Student: The target is bacterial ribosomal RNA large subunit methyltransferase H.

Target sequence: MTVISLLIRIIAVGKIKDFYLQHKIKEFADRINHDFRLEVIEIKDSSPQSEGLKILDILRKDQGYVFALSEEGKEYDSVSFAQRLANISGRINFIIGGPDGLSEEVKSASSELLSLSRMTFTHEIARLLLLEQLYRAAMILNNRKYHRK

Starting minibinder: GIKGNLKKLKKALKKVKKEIKKLKNLANKQEAQIRLANAQKSLKLLRKLFKKTKKTGDKVAAEALKIAVEIVLPRARRLYETVRAQVAAENQ

Predicted starting complex, target first:
């Protein structure tokens, strides 16, 4: 049986200040790294324009696929998300903006826009939700029981 | 410059569209169509940003726009080469 291992990079604005969220985020990240290779880059929050330049500088050096998290992005269910990821070769980047969102330039430079829900979440919750969905994708792609429903 | 690179991007996407028509493998064709559609959305937004930047003279926005185009243009060219290679492989 072939194990699917994805090269994932999360570029996120801001620190997670909530202790329980920090713990859950670390827990999912550790689980994801069992199957995938996960890298997280934190950008100090400031303005979307300043954050955007830093994000774009990182992406300029990157040859991978870019999902920018945004409310107007495409929604996937867990199975279709896993399948989408499986069809992408090379590094897959996920960009999470700060409280004021992402600059239009970052969105324009993305490969596609991704929405986790039509409802607005804080950027801290968005990071946790993304990590949970990535873990579900790993389980789905490697035929494990976490996503049985 | 930015204007010239936007013209190159448009040309690259036209090449991708033409080459996709040659693909027989359904999965490869569908993936390429998704990437093309998203790149066309990027081009549309980049053009809007270019017009706005020229009007306002915003130097920070101009720098961000330059970098965004430098990311998107090579991505479009790689998409073209990928599709061309897939077409060639199908015809062996």
């Amino acid at each position: 049986m072939t194990v699917i291992s994805l090269l994932i990079r999360i570029i996120a604005v801001g620190k997670i200040k909530d202790f329980y969220l920090q713990h859950k985020i670390k827990e999912f990240a550790d689980r994801i790294n069992h199957d995938f290779r996960l890298e997280v880059i934190e950008i100090k929050d400031s303005s979307p324009q300043s954050e955007g330049l830093k994000i774009l500088d990182i992406l300029r050096k990157d040859q991978g696929y870019v999902f920018a998290l945004s409310e107007e992005g495409k929604e996937y269910d867990s199975v279709s998300f896993a399948q989408r990821l499986a069809n992408i070769s090379g590094r897959i980047n996920f960009i999470i903006g700060g409280p004021d969102g992402l600059s239009e330039e970052v969105k324009s430079a993305s490969s596609e826009l991704l929405s986790l829900s039509r409802m607005t979440f804080t950027h801290e919750i968005a990071r946790l939700l993304l990590l949970e969905q990535l873990y579900r994708a790993a389980m789905i792609l490697n035929n494990r029981k976490y996503h049985r429903k | 410059g930015i204007k010239g690179n936007l013209k190159k991007l448009k040309k690259a996407l036209k090449k991708v569209k033409k080459e996709i028509k040659k693909l027989k493998n359904l999965a490869n064709k569908q993936e390429a169509q998704i990437r093309l559609a998203n790149a066309q959305k990027s081009l549309k937004l980049l053009r809007k940003l270019f017009k706005k930047t020229k009007k306002t003279g915003d130097k920070v926005a101009a720098e961000a726009l330059k970098i965004a185009v430098e990311i998107v243009l090579p991505r479009a060219r790689r998409l073209y080469e990928t599709v061309r290679a897939q077409v060639a492989a199908e015809n062996q």

Tutor: All structures and binding effects discussed here are computed, not measured.

Student: The first step puts tyrosine in place of Ile71, on the binder's third helix. What happens?

Tutor: It is predicted to impair binding. Ile71 rests against the target's Leu56, Leu59, Arg60 and Ala109, whereas the tyrosine variant cannot be placed reliably. The ring may be too bulky for this largely nonpolar spot. The starting design remains our template.

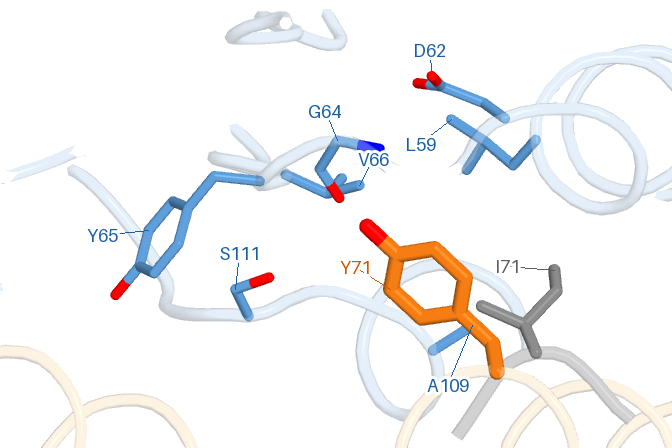
Tyrosine (orange) in place of Ile71 (gray), overlaid on the earlier pose, with target residues including Leu59, Val66 and Ala109 in blue. Only one of the repeated predictions is pictured each time, with dashes for its possible hydrogen bonds; a bond that most other predictions lack is treated as absent in the text.

Student: And methionine in place of Leu45, on the second helix?

Tutor: The modelled interface improves. Leucine touches the target's Ser108; methionine also reaches Lys107, plausibly because it is longer and more flexible. The binder's Asn38 gains contact with the target's Glu112 too. This becomes the template.

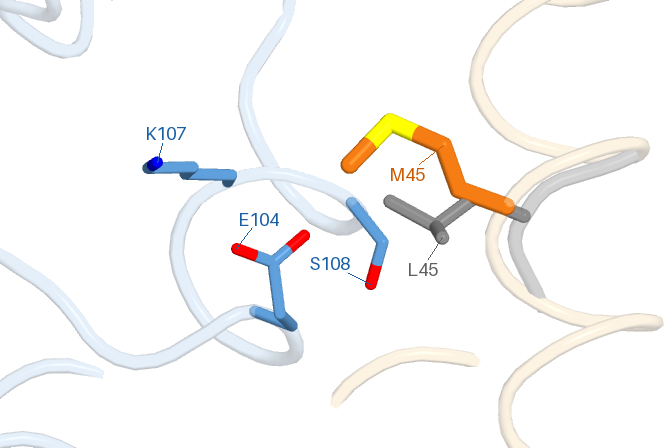
Methionine in place of Leu45, with target Glu104, Lys107 and Ser108.

Student: What about glutamine in place of Glu63, with glutamate in place of Arg75?

Tutor: That pair comes out far behind in the prediction, with no dependable pose. In the template, Glu63 lies against the target's Leu53, and Arg75 hydrogen-bonds to the backbone of target Ala109. Glutamate cannot donate that bond, a possible cause, though neither substitution is tested alone.

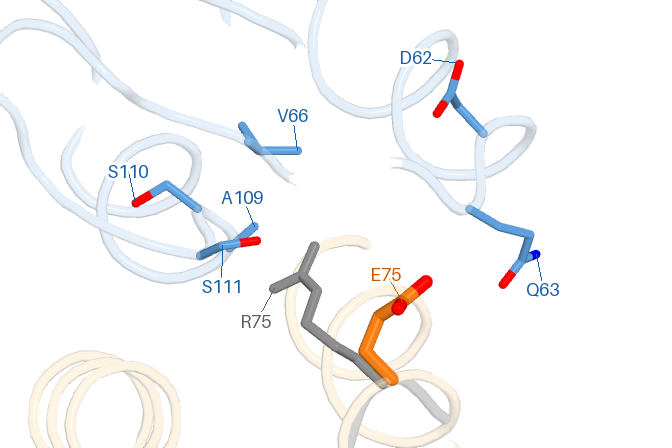
Glutamate in place of Arg75, overlaid on the earlier pose, near target Ala109, Ser110 and Ser111.

Student: Next is aspartate in place of Pro74, on the third helix.

Tutor: The modelled interface deteriorates. Proline has no consistent target contact, while aspartate hydrogen-bonds to Gln63 in a target loop. Elsewhere, the binder's Ala68 and Arg75 gain contacts and Asn38 loses target Glu112. These shifts do not clearly explain the setback.

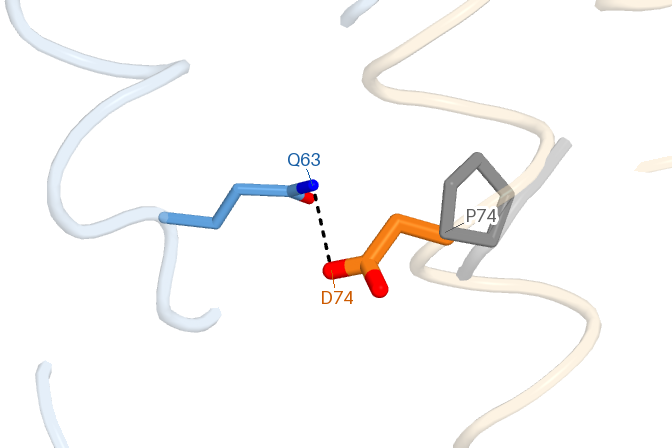
Aspartate in place of Pro74, with target Gln63.

Student: Suppose we put isoleucine in place of Ala68 and threonine in place of Arg78?

Tutor: Together they are predicted to impair binding. Ala68 only grazes the target's Leu56, Glu105, Ser108 and Ala109. Isoleucine presses on all but the serine, while threonine loses arginine's hydrogen bond to target Gln63. The binder's Glu63 and Ile71 also lose packing, so isoleucine may wedge the helices apart, but the two effects cannot be separated.

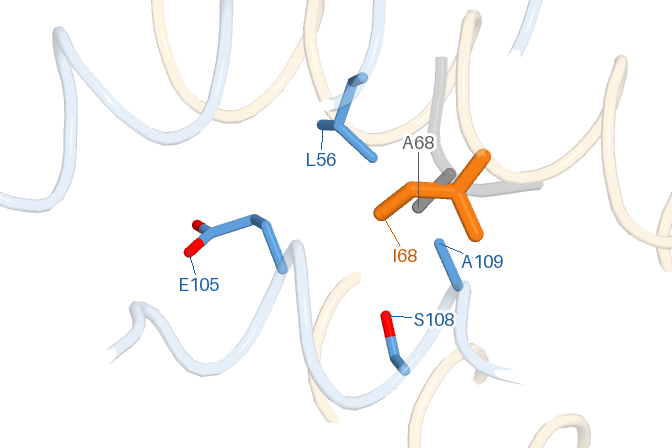
Isoleucine in place of Ala68, with target Leu56, Glu105, Ser108 and Ala109.

Student: How does glutamine fare in place of Ala61?

Tutor: It falls far behind the template in the prediction. Both side chains just brush the target's Glu105, so the contacts offer no explanation.

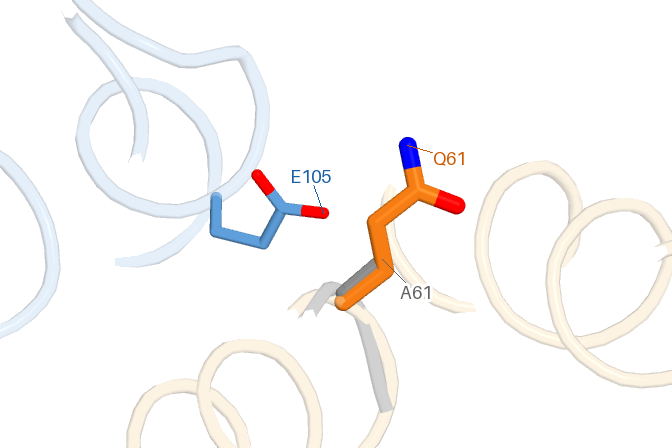
Glutamine in place of Ala61, with target Glu105.

Student: And methionine in place of the same Ala61?

Tutor: The modelled interface deteriorates sharply. Where alanine lightly touches target Glu105, methionine leaves the binder without a trustworthy pose, and the cause is unclear.

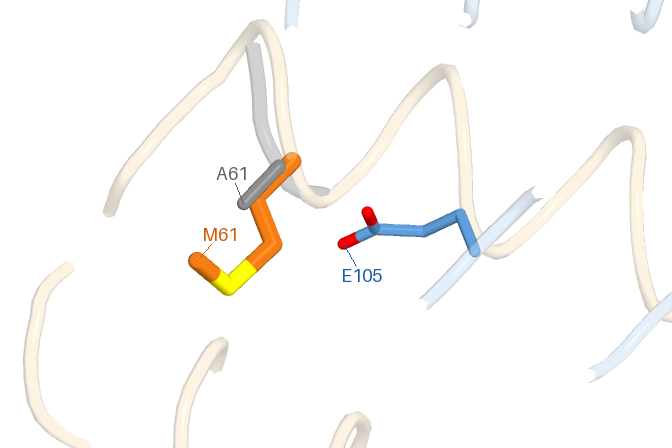
Methionine in place of Ala61, with target Glu105.

Student: Now glutamine in place of Arg35, along with lysine in place of Ile67.

Tutor: This pair is predicted to improve binding and becomes the template. Arg35 leans on the target's Tyr65 but sits near its Arg84; glutamine gives up that packing and removes the like-charge pairing. Lysine keeps isoleucine's contacts with Leu56 and Arg60 on a target helix, adds Leu53, and forms a salt bridge with Asp57. The binder's Asn38 also trades target Ser111 and Glu112 for a hydrogen bond to Tyr65. Either substitution, or both, could be responsible.

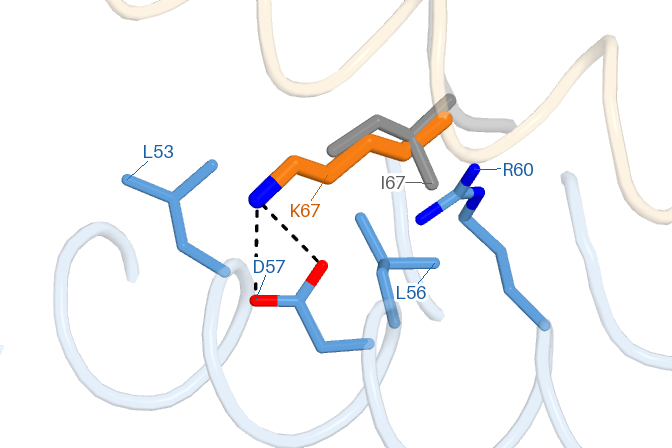
Lysine in place of Ile67, with target Leu53, Leu56, Asp57 and Arg60.

Student: What does lysine do in place of Ala68?

Tutor: It is predicted to impair binding severely, and no reliable pose emerges. Alanine sits close to the target's Leu56, Glu105, Ser108 and Ala109, probably leaving too little room for a long, charged side chain.

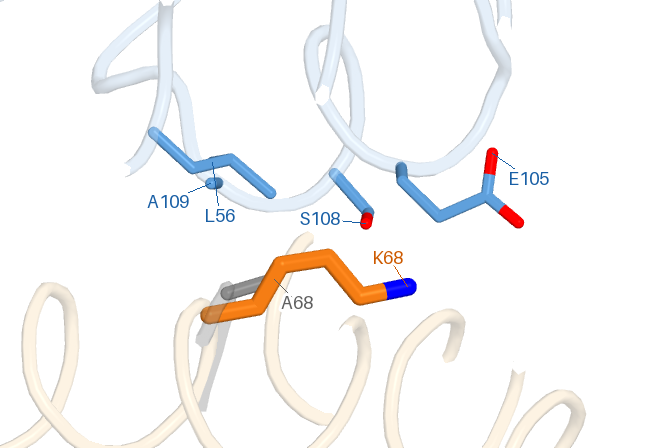
Lysine in place of Ala68, with target Leu56, Glu105, Ser108 and Ala109.

Student: And histidine in place of Arg78?

Tutor: The prediction is about level, so the template stays. Arginine packs against and hydrogen-bonds to the target's Gln63, while histidine makes no lasting contact. That interaction seems dispensable.

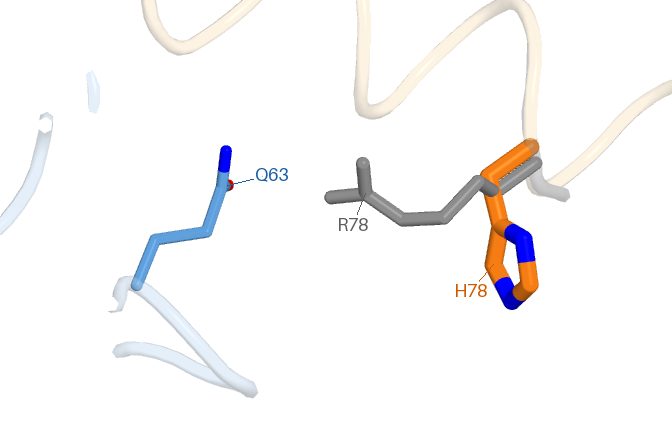
Histidine in place of Arg78, with target Gln63.

Student: Back on the second helix, what about glutamine in place of Leu46?

Tutor: It comes out far ahead in the prediction and is the new template. Leucine merely rests on the target's Ser108. Glutamine keeps that contact and hydrogen-bonds to both the serine's side chain and its backbone, so an amide appears to suit this polar helix end better. The binder's Asn38 also returns from target Tyr65 to Ser111 and Glu112.

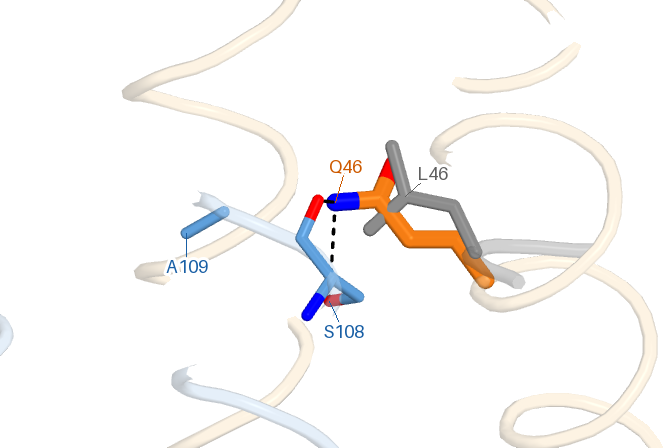
Glutamine in place of Leu46, with target Ser108 and Ala109.

Student: How about asparagine in place of Ala68?

Tutor: The modelled interface deteriorates. Asparagine turns alanine's light touches into hydrogen bonds with the target's Glu105 backbone and Ser108, plus packing on Ala109. However, the binder's Met45 loses target Lys107, and Asn38 loses packing on Ser111 and Glu112. Extra bulk here may disturb the fit nearby.

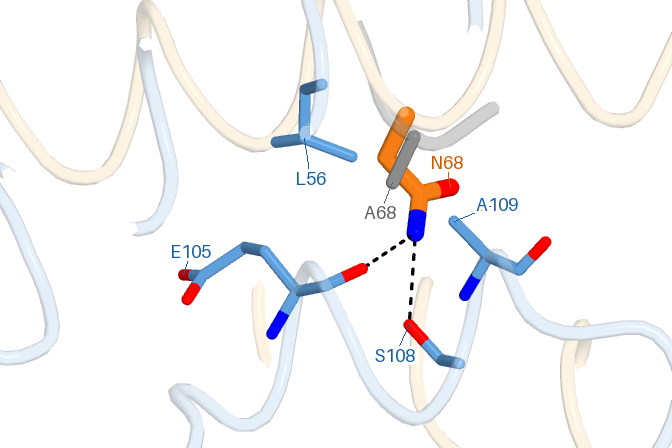
Asparagine in place of Ala68, with target Leu56, Glu105, Ser108 and Ala109.

Student: What follows from glutamate in place of Ile34?

Tutor: Predicted binding hardly changes, and we keep the template. Isoleucine skims the target's Arg84. Glutamate forms a salt bridge with target Lys74 but approaches the negative Glu112, while the binder's Gln35 and Asn38 lose packing on Tyr65 and Glu112, respectively. Gains and losses may cancel.

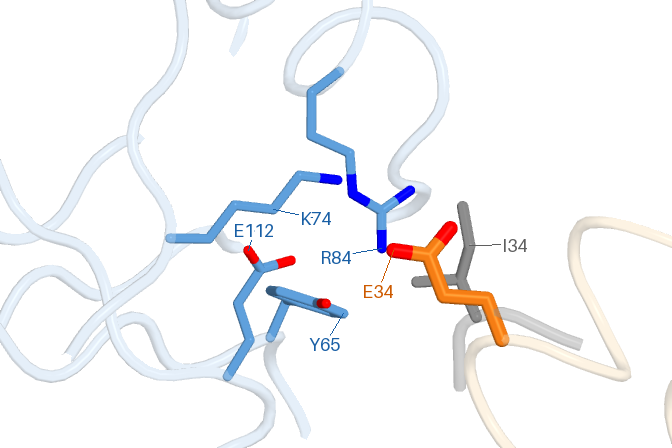
Glutamate in place of Ile34, with target Tyr65, Lys74, Arg84 and Glu112.

Student: What if glutamine goes in place of Ala61 on the current template?

Tutor: This time the modelled interface is about as good as before, and the template stands. Like alanine, glutamine scarcely meets target Glu105, while the binder's Asn38 gains a hydrogen bond to target Tyr65. The earlier penalty may depend on the surrounding sequence, though the contacts do not show how.

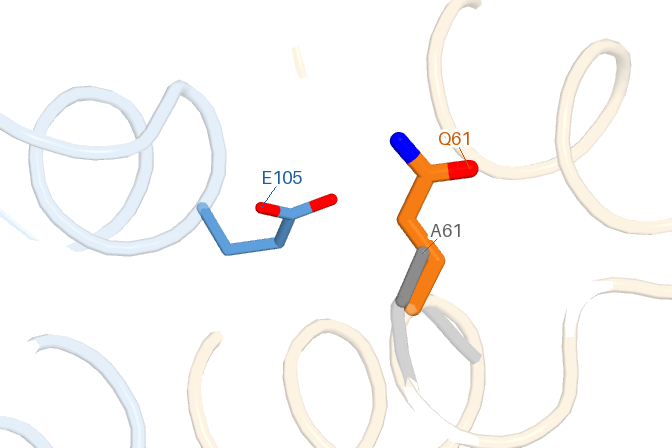
Glutamine in place of Ala61 on the current template, with target Glu105.

Student: And aspartate in place of both Glu31 and Ala68?

Tutor: That variant lands far behind in the prediction, in a different pose. Asp31 retains glutamate's salt bridge with the target's Arg84. Asp68 leaves alanine's site, touching target Leu7 and pairing with Arg37 and Arg91. A negative charge may be unwelcome beside target Glu105, although the paired substitutions leave that uncertain.

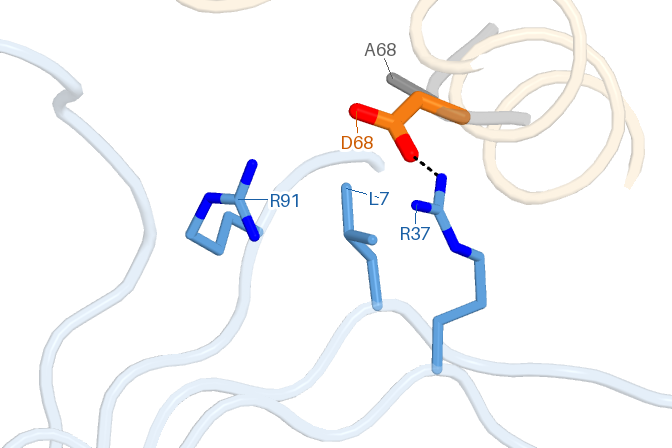
Aspartate in place of Ala68, with the old binder overlaid on the new pose, near target Leu7, Arg37 and Arg91.

Student: Which design is best overall?

Tutor: The one carrying Gln35, Met45, Gln46 and Lys67. It comes out far ahead of the start in the prediction, with a confidently modelled interface.

Final design: GIKGNLKKLKKALKKVKKEIKKLKNLANKQEAQIQLANAQKSLKMQRKLFKKTKKTGDKVAAEALKKAVEIVLPRARRLYETVRAQVAAENQ

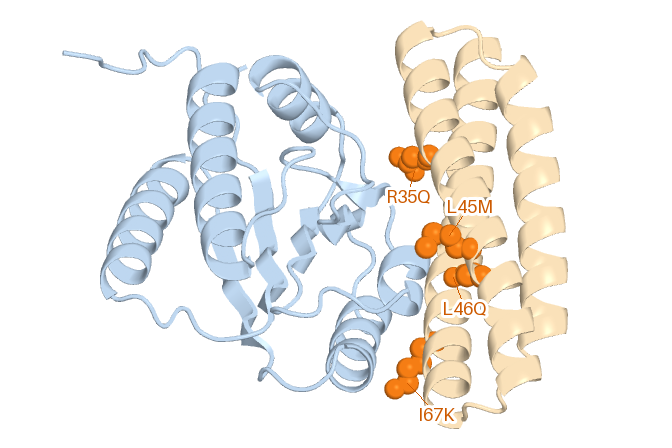
The final complex, with the target pale blue, the binder pale orange and the substituted side chains as orange spheres.

Student: So what does this target want from a binder?

Tutor: The predictions favor two binder helices covering the target's Leu53 to Arg60 and Glu104 to Glu112 stretches. Around target Ser108, they favor a flexible nonpolar methionine at binder position 45 and a hydrogen-bonding glutamine at 46. The binder's Asn38, Ser42 and Arg75 add hydrogen bonds to the backbone from Ser108 to Ser111.

Compact nonpolar Ile71 suits the target's Leu56, Leu59 and Ala109 patch, and the binder's Leu49, Ala64 and Val72 supply further packing. Charges are matched by binder Glu31 with target Arg84, Glu70 with Arg60, and Lys67 with Asp57, although Lys67 is favored only as a pair with neutral Gln35.

On the binder, the predictions argue against tyrosine at 71, aspartate at 74, anything larger than alanine at 68, and the combination of Gln63 with Glu75. Alanine is the safest choice at 61, while 34 and 78 appear more tolerant. A new hydrogen bond or salt bridge does not by itself ensure better predicted binding.